# Pairing a minibinder with a strand of PncC

Our target is the nicotinamide-nucleotide amidohydrolase PncC from Alphaproteobacteria: MHSELANKTLEAARRVNRTIATAESCTGGMVSAALTEIAGSSDVVVCGFTTYANSAKEMMLGVASETLAQHGAVSTEVAEQMARGAVARSDARTSVSITGIAGPGGSDFKPEGRVCFALFDEPTDTCLTETIEFGALGRTHVRCAARDHALGMLIRFFESQ

We start from this 63-residue minibinder: DDDDDDDGVILIRVKVDDNYPEITVEFKGKSGRIIDVKIRRRKDSFDIEKALKLALDAIKSAQ

Co-folded model of the target and the binder:
Amino acid sequence: MHSELANKTLEAARRVNRTIATAESCTGGMVSAALTEIAGSSDVVVCGFTTYANSAKEMMLGVASETLAQHGAVSTEVAEQMARGAVARSDARTSVSITGIAGPGGSDFKPEGRVCFALFDEPTDTCLTETIEFGALGRTHVRCAARDHALGMLIRFFESQ
Amino acid sequence: DDDDDDDGVILIRVKVDDNYPEITVEFKGKSGRIIDVKIRRRKDSFDIEKALKLALDAIKSAQ
Repeated sequence: MHSELANKTLEAARRVNRTIATAESCTGGMVSAALTEIAGSSDVVVCGFTTYANSAKEMMLGVASETLAQHGAVSTEVAEQMARGAVARSDARTSVSITGIAGPGGSDFKPEGRVCFALFDEPTDTCLTETIEFGALGRTHVRCAARDHALGMLIRFFESQ
Repeated sequence: DDDDDDDGVILIRVKVDDNYPEITVEFKGKSGRIIDVKIRRRKDSFDIEKALKLALDAIKSAQ
């Protein structure tokens, strides 16, 4: 269950003295929901940004309009700016961002199931980006897989600190 | 014939930069699943061994 991943994420963050913000698009807030479902999560989770439209990515997270025009929303470039924006626009020290195509069907010449992730850690000035092709699993399954992957990114990063 | 372990390709690129060294690891599995992991951090905190482990762990978990 994703509750085990969420609890592990919170414990890993505590061990390295980190707080978390999320910047979600295709997952619609599912990462933030998974984390905050755990009692006591408020010592780690600062906030969640759900920026579904491109204009919201620009307005709320400071994603450059030029980056959206050049690379499209589903890109590691946009994911990186989303993650950096989530840290810059909150008191969180670490963020994870998710932007992708849950389906049905592809978008903007990109295939269904492509999801781009970024993690930004302000204390180490570290940025990780990942692109995963989940494939045509169906909209709900892609969103759930992306949620779990984002939690895994946080766990692996924190455990590496 | 898509189930064998030797279909995957791992490509590792290391960019040496005065300020922000970067490791890119790309894995292309048998199902066409592409995993592209890039790690960029300040030179003074960069540990190539830890960065490689982080990237490979990401690939393994995404299998």

The binder's third strand pairs, backbone to backbone, with the target's Cys127, Thr129 and Thr131. Its helix lies against Leu128, Arg156 and Phe157, and its loops reach Pro123 through Asp125. Every target residue we meet is numbered 80 or higher; lower numbers belong to the binder.

All the structures and binding effects here are computed, not measured. Each mutant is built on, and compared with, the best design so far, which we call the reference.

## Along the paired strand

We begin with tyrosine in place of Arg40, which is predicted to impair binding. The arginine pairs with the target's Cys127 backbone and forms a salt bridge to Glu80, despite the positive Arg84 nearby. Losing the charge may matter, but the mutant cannot be placed reliably on the target.

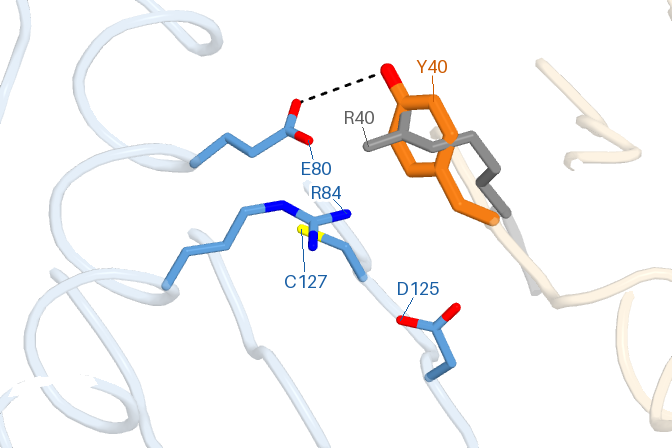
Tyrosine (orange) in place of Arg40 (gray), with the target's Glu80, Arg84, Asp125 and Cys127 in blue. Dashes in these pictures mark polar contacts in a single prediction; the discussion ignores those that don't recur across predictions.

Alanine in place of Val37 is also predicted to impair binding. Valine rests against the target's Glu130; alanine offers less surface and suits strands less well. Either could contribute, though the mutant's bound arrangement is uncertain.

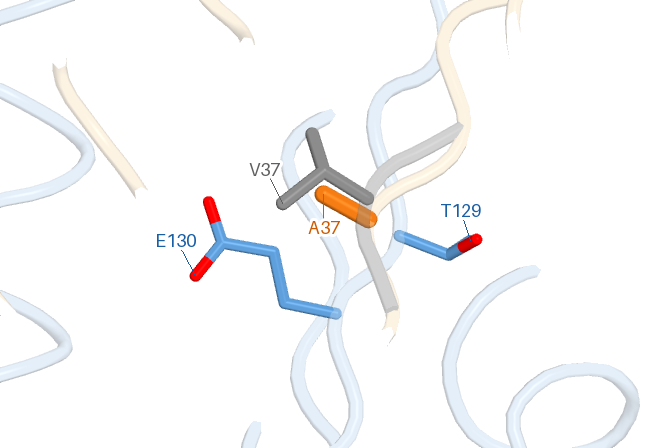
Alanine in place of Val37, beside the target's Thr129 and Glu130.

Now take threonine in place of Arg41. It is predicted to improve binding greatly, and becomes the reference. Both residues touch and hydrogen-bond to the target's Thr126. Elsewhere, Ser45 gains contact with Thr124 while Leu54 leaves Leu128. These changes explain little; perhaps threonine, branched at its beta carbon, steadies the strand.

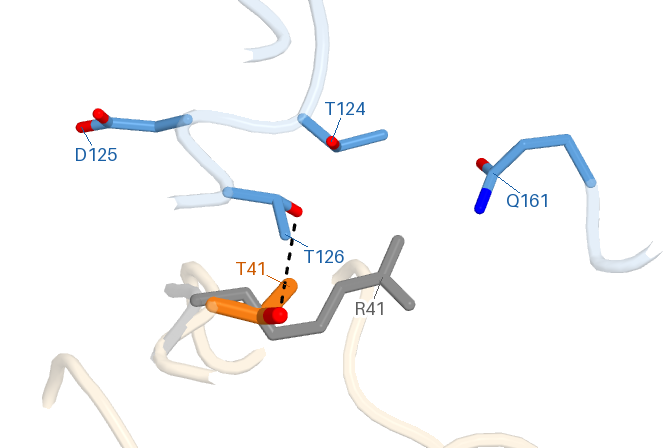
Threonine in place of Arg41, near the target's Thr124, Asp125 and Thr126.

Histidine in place of Thr41 is predicted to impair binding severely. Threonine's fit against Thr126 gives way to a complex too uncertain to interpret. The ring may fit poorly where a compact threonine or flexible arginine can settle.

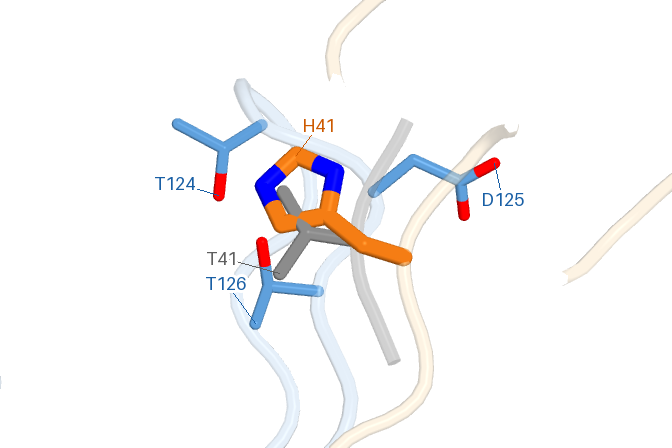
Histidine in place of Thr41, near the target's Thr124, Asp125 and Thr126.

The next mutant has tyrosine in place of Ile34, histidine in place of Ile35 and leucine in place of Ser45. It is predicted to impair binding. Position 34 loses its backbone bond and packing with the target's Glu133, His35 meets Ile132, and Leu45 stays against Thr124. Thr41's packing and Arg42's bond to Pro123 also go, so we cannot blame any one replacement.

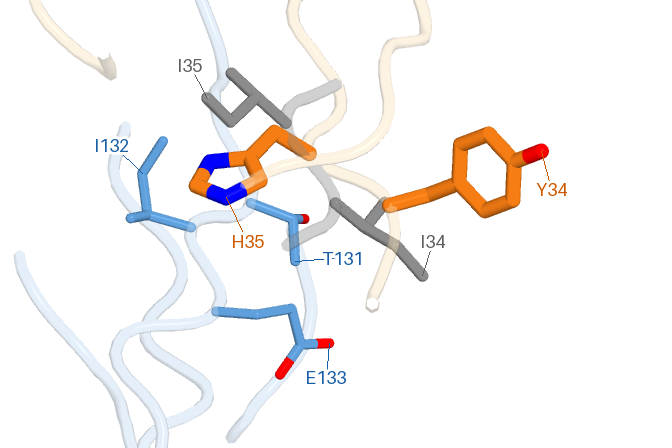
Tyrosine and histidine in place of Ile34 and Ile35, with the target's Thr131, Ile132 and Glu133.

Leucine in place of Ile35 is predicted to leave binding about the same. Isoleucine only grazes the target's Thr131, whereas leucine pairs with its backbone and lies against both it and Glu133. Arg33 and Asp36 gain hydrogen bonds too. The extra contacts bring no evident benefit, and the reference stays.

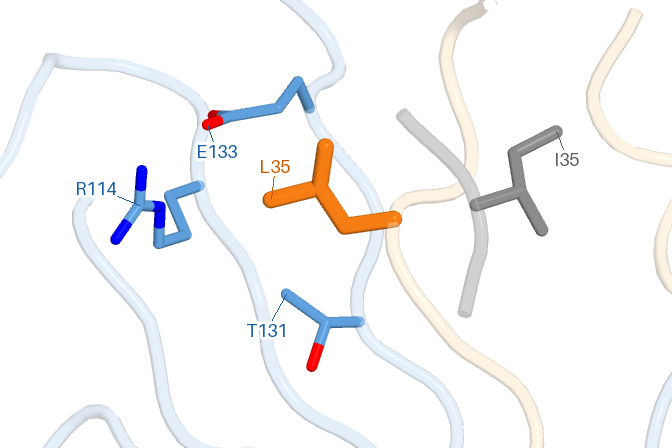
Leucine in place of Ile35, with the target's Arg114, Thr131 and Glu133.

## Around Leu128 and the neighboring loop

Threonine in place of Val9, together with leucine in place of Ala58, is predicted to improve binding, and we carry both forward. Position 9, on the first strand, has no lasting target contact either way. On the helix, alanine only skims Glu130, His149 and Arg156, while leucine settles against Leu128, Met153 and Arg156. Ile35 also reaches Glu130 and Ala62 reaches Ile132, though Ser61 loses its bond to Arg156. Filling a hydrophobic patch is a plausible explanation, but neither replacement is tested alone.

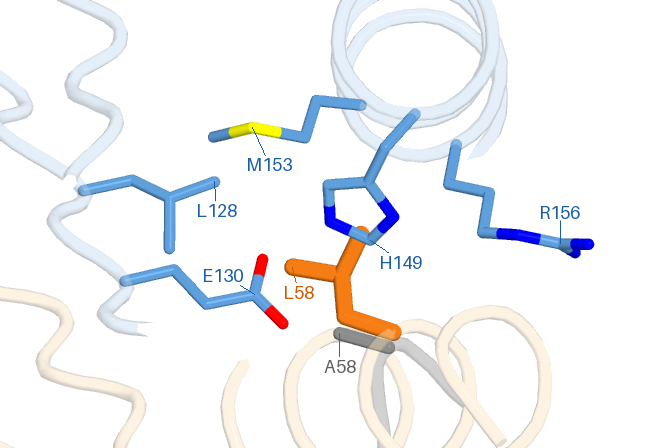
Leucine in place of Ala58, among the target's Leu128, Glu130, His149, Met153 and Arg156.

What about leucine in place of Ile39? It is predicted to impair binding sharply. Leucine keeps isoleucine's contact with the target's Leu128 and adds Thr126. Farther along, however, Ile35 shifts from Glu130 to Thr131, and Ala62 leaves Ile132. Moving the side chain's branch point may disturb the strand's alignment.

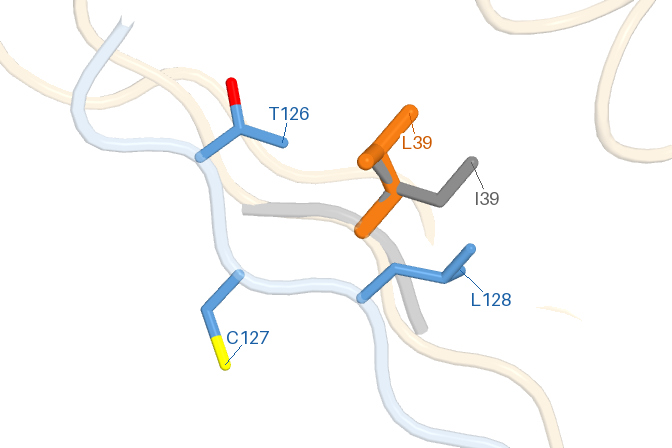
Leucine in place of Ile39, beside the target's Thr126, Cys127 and Leu128.

Now combine tyrosine in place of Asp36, leucine in place of Arg42 and valine in place of Ala62. This mutant is predicted to impair binding greatly. Position 36 still pairs with Thr131, and position 62 still touches Ile132. In the loop, Leu42 keeps Asp125 but lacks arginine's bond to Pro123 and contact with Thr124. That loss could matter, as could the added bulk at the other positions.

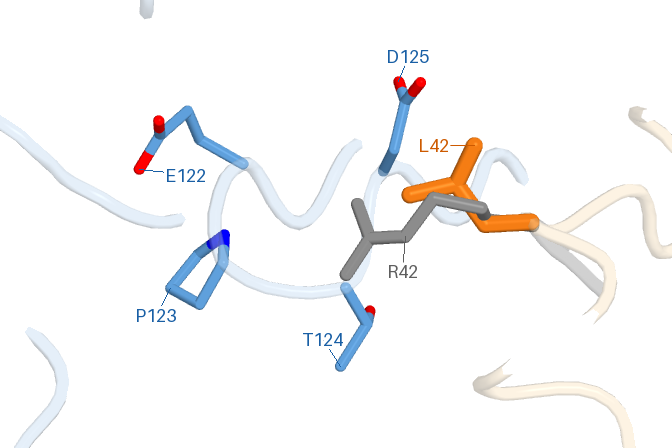
Leucine in place of Arg42, with the target's Glu122 through Asp125.

Asparagine in place of Lys38 with tryptophan in place of Leu58 is predicted to impair binding severely. In the reference, Lys38 pairs with Thr129 and Leu58 covers Leu128 and Met153; the mutant yields no dependable complex. Tryptophan may be too large, or asparagine may weaken the strand.

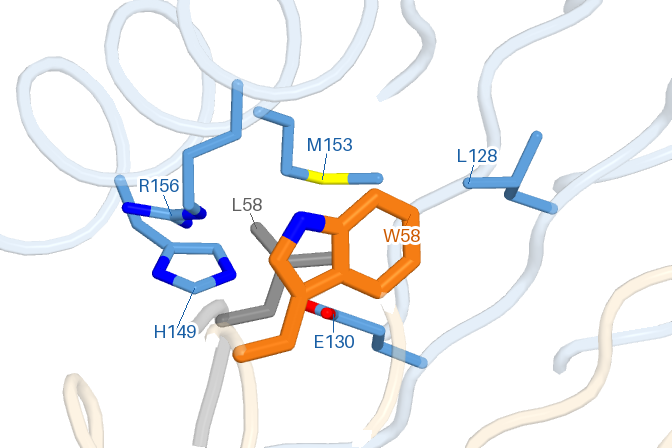
Tryptophan in place of Leu58, among the target's Leu128, His149, Met153 and Arg156.

Back on the strand, methionine in place of Ile39 is predicted to impair binding greatly. Like leucine, it touches the target's Thr126 as well as Leu128, but now Leu58 loses Leu128 and Met153. Hydrophobic character alone seems insufficient at position 39.

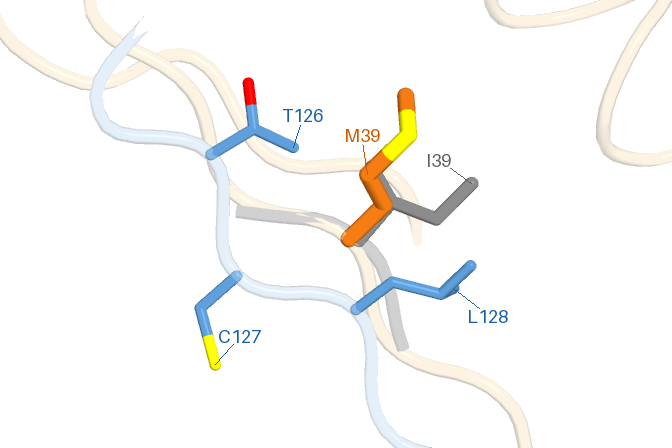
Methionine in place of Ile39, beside the target's Thr126, Cys127 and Leu128.

A mutant with lysine in place of Tyr20, glutamine in place of Ile39 and threonine in place of Arg42 is predicted to impair binding drastically. It removes the tyrosine that bonds to Asp125, the isoleucine against Leu128 and the arginine that reaches Pro123. Without a trustworthy bound structure, we cannot say what takes their place, nor which loss matters most.

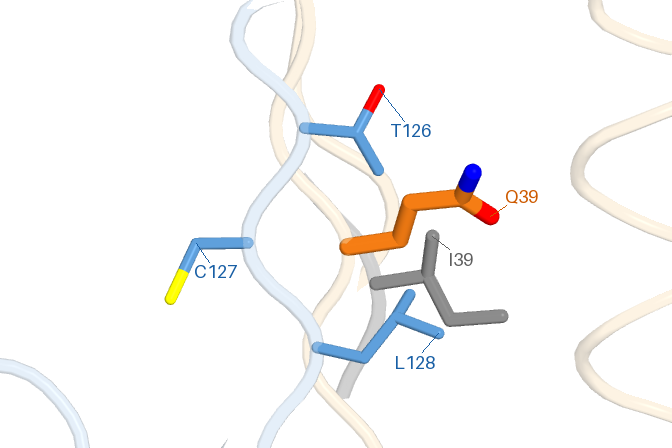
Glutamine in place of Ile39, beside the target's Thr126, Cys127 and Leu128.

## From Thr129 to Glu133

Consider alanine in place of Lys38 with leucine in place of Ala62. The pair is predicted to impair binding strongly. The backbone bond to Thr129 survives, and Leu62 adds His149 to the existing Ile132 contact, while Ile35 loses Glu130. Crowding at the helix end or a less stable strand might be responsible; the contacts do not decide it.

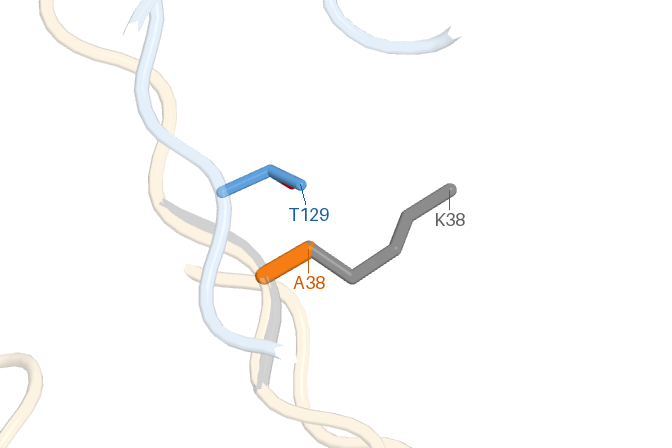
Alanine in place of Lys38, opposite the target's Thr129.

Glutamine in place of Val37 is predicted to impair binding greatly. It keeps valine's contact with Glu130, adds a hydrogen bond there and reaches Leu128. Meanwhile, Ile35 moves from Glu130 to Ile132, and Leu58 loses Leu128 and Met153. The longer polar side chain may intrude on the packing between strand and helix.

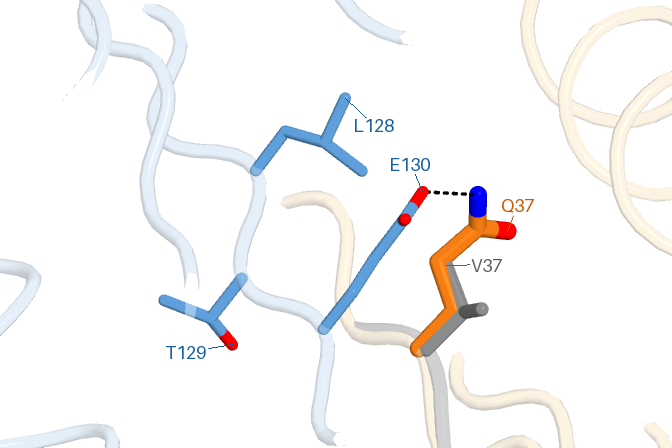
Glutamine in place of Val37, with the target's Leu128, Thr129 and Glu130.

Next come lysine in place of Ile34, glutamate in place of Asp57 and alanine in place of Ser61. Together they are predicted to improve binding, and all three enter the reference. Where isoleucine only brushes the target, Lys34 pairs with the Glu133 backbone, and its positive charge may suit that acidic neighbor. Positions 57 and 61 remain in marginal contact with Arg156, which Leu58 no longer rests against. Credit belongs to the set.

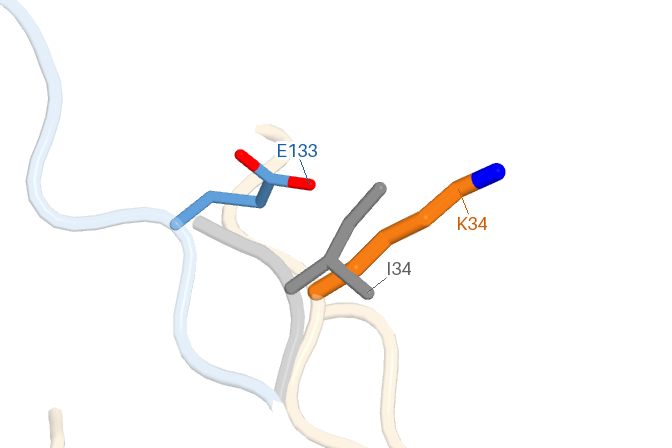
Lysine in place of Ile34, opposite the target's Glu133.

On this reference we revisit glutamine in place of Val37, and again it is predicted to impair binding greatly. Glutamine adds the same Glu130 bond and Leu128 contact, and Ile35 again leaves Glu130. Arg33 also trades its hydrogen bonds to the Glu133 and Phe134 backbone for packing, suggesting that the local gain unsettles the neighbors.

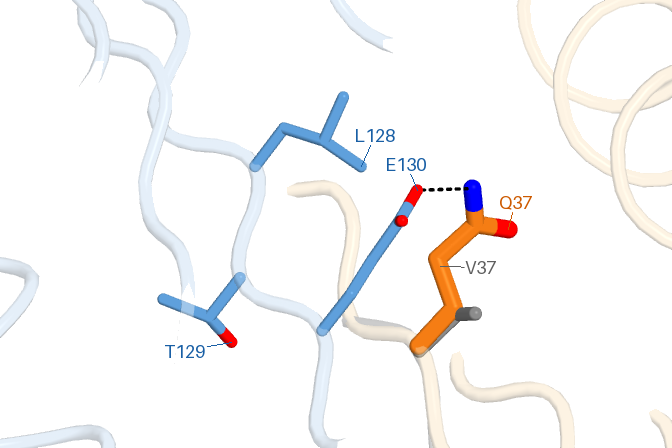
Glutamine in place of Val37, beside the target's Leu128, Thr129 and Glu130.

Valine in place of Ile12, glutamine in place of Val37 and leucine in place of Ile39 make a mutant that is predicted to impair binding. Position 12 has no persistent target contact before or after. Gln37 and Leu39 add the contacts we saw earlier, and Arg42 gains a salt bridge to Asp125, but Ile35 loses Glu130, Leu58 loses Leu128 and Arg33 loses its bond to Glu133. The contacts do not explain why the penalty is milder than for Gln37 alone.

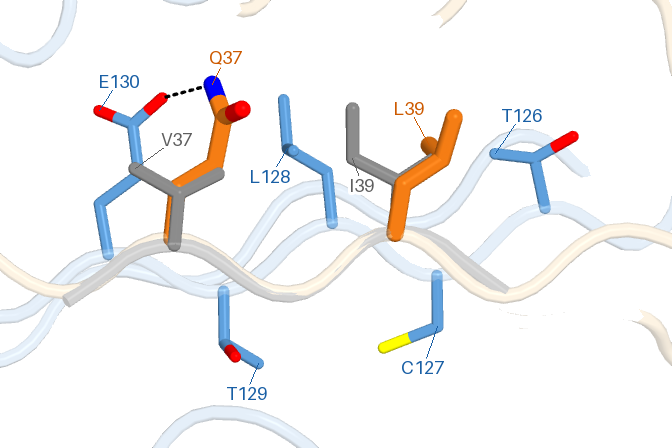
Glutamine and leucine in place of Val37 and Ile39, along the target's Thr126 through Glu130.

## The whole interface

The best design overall carries Thr9, Lys34, Thr41, Glu57, Leu58 and Ala61. Its interface is modelled with confidence, and it is predicted to bind far better than our starting design.

Here is its sequence: DDDDDDDGTILIRVKVDDNYPEITVEFKGKSGRKIDVKIRTRKDSFDIEKALKLALELIKAAQ

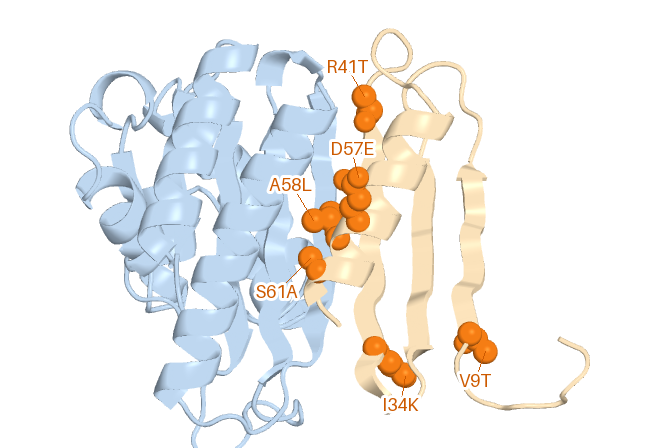
The final complex, with the target pale blue, the binder pale orange and side chains that differ from the start as orange spheres.

So what does this target want? The predictions favor a binder strand whose positions 34, 36, 38 and 40 pair with the backbone of Glu133, Thr131, Thr129 and Cys127. Alongside them, they favor beta-branched side chains: valine at 37 against Glu130, isoleucine at 39 against Leu128 and threonine at 41 against Thr126. Arginine fares better than tyrosine at 40, although its Glu80 salt bridge is absent from the final model.

On the helix, the favored design puts leucines at 54 and 58 over the patch formed by Leu128, Met153 and Phe157, and keeps a small alanine at 62 against Ile132. Tyr20 and Arg42 hold the region around Asp125, while Arg33 and Lys34 meet Glu133. These preferences are less certain, resting on combined replacements or on contacts alone.

The predictions argue against alanine or glutamine at 37, leucine or methionine at 39, and histidine at 41. They also caution against judging a replacement by its own new contacts: here, a side chain that touches more of the target often comes with lost packing elsewhere.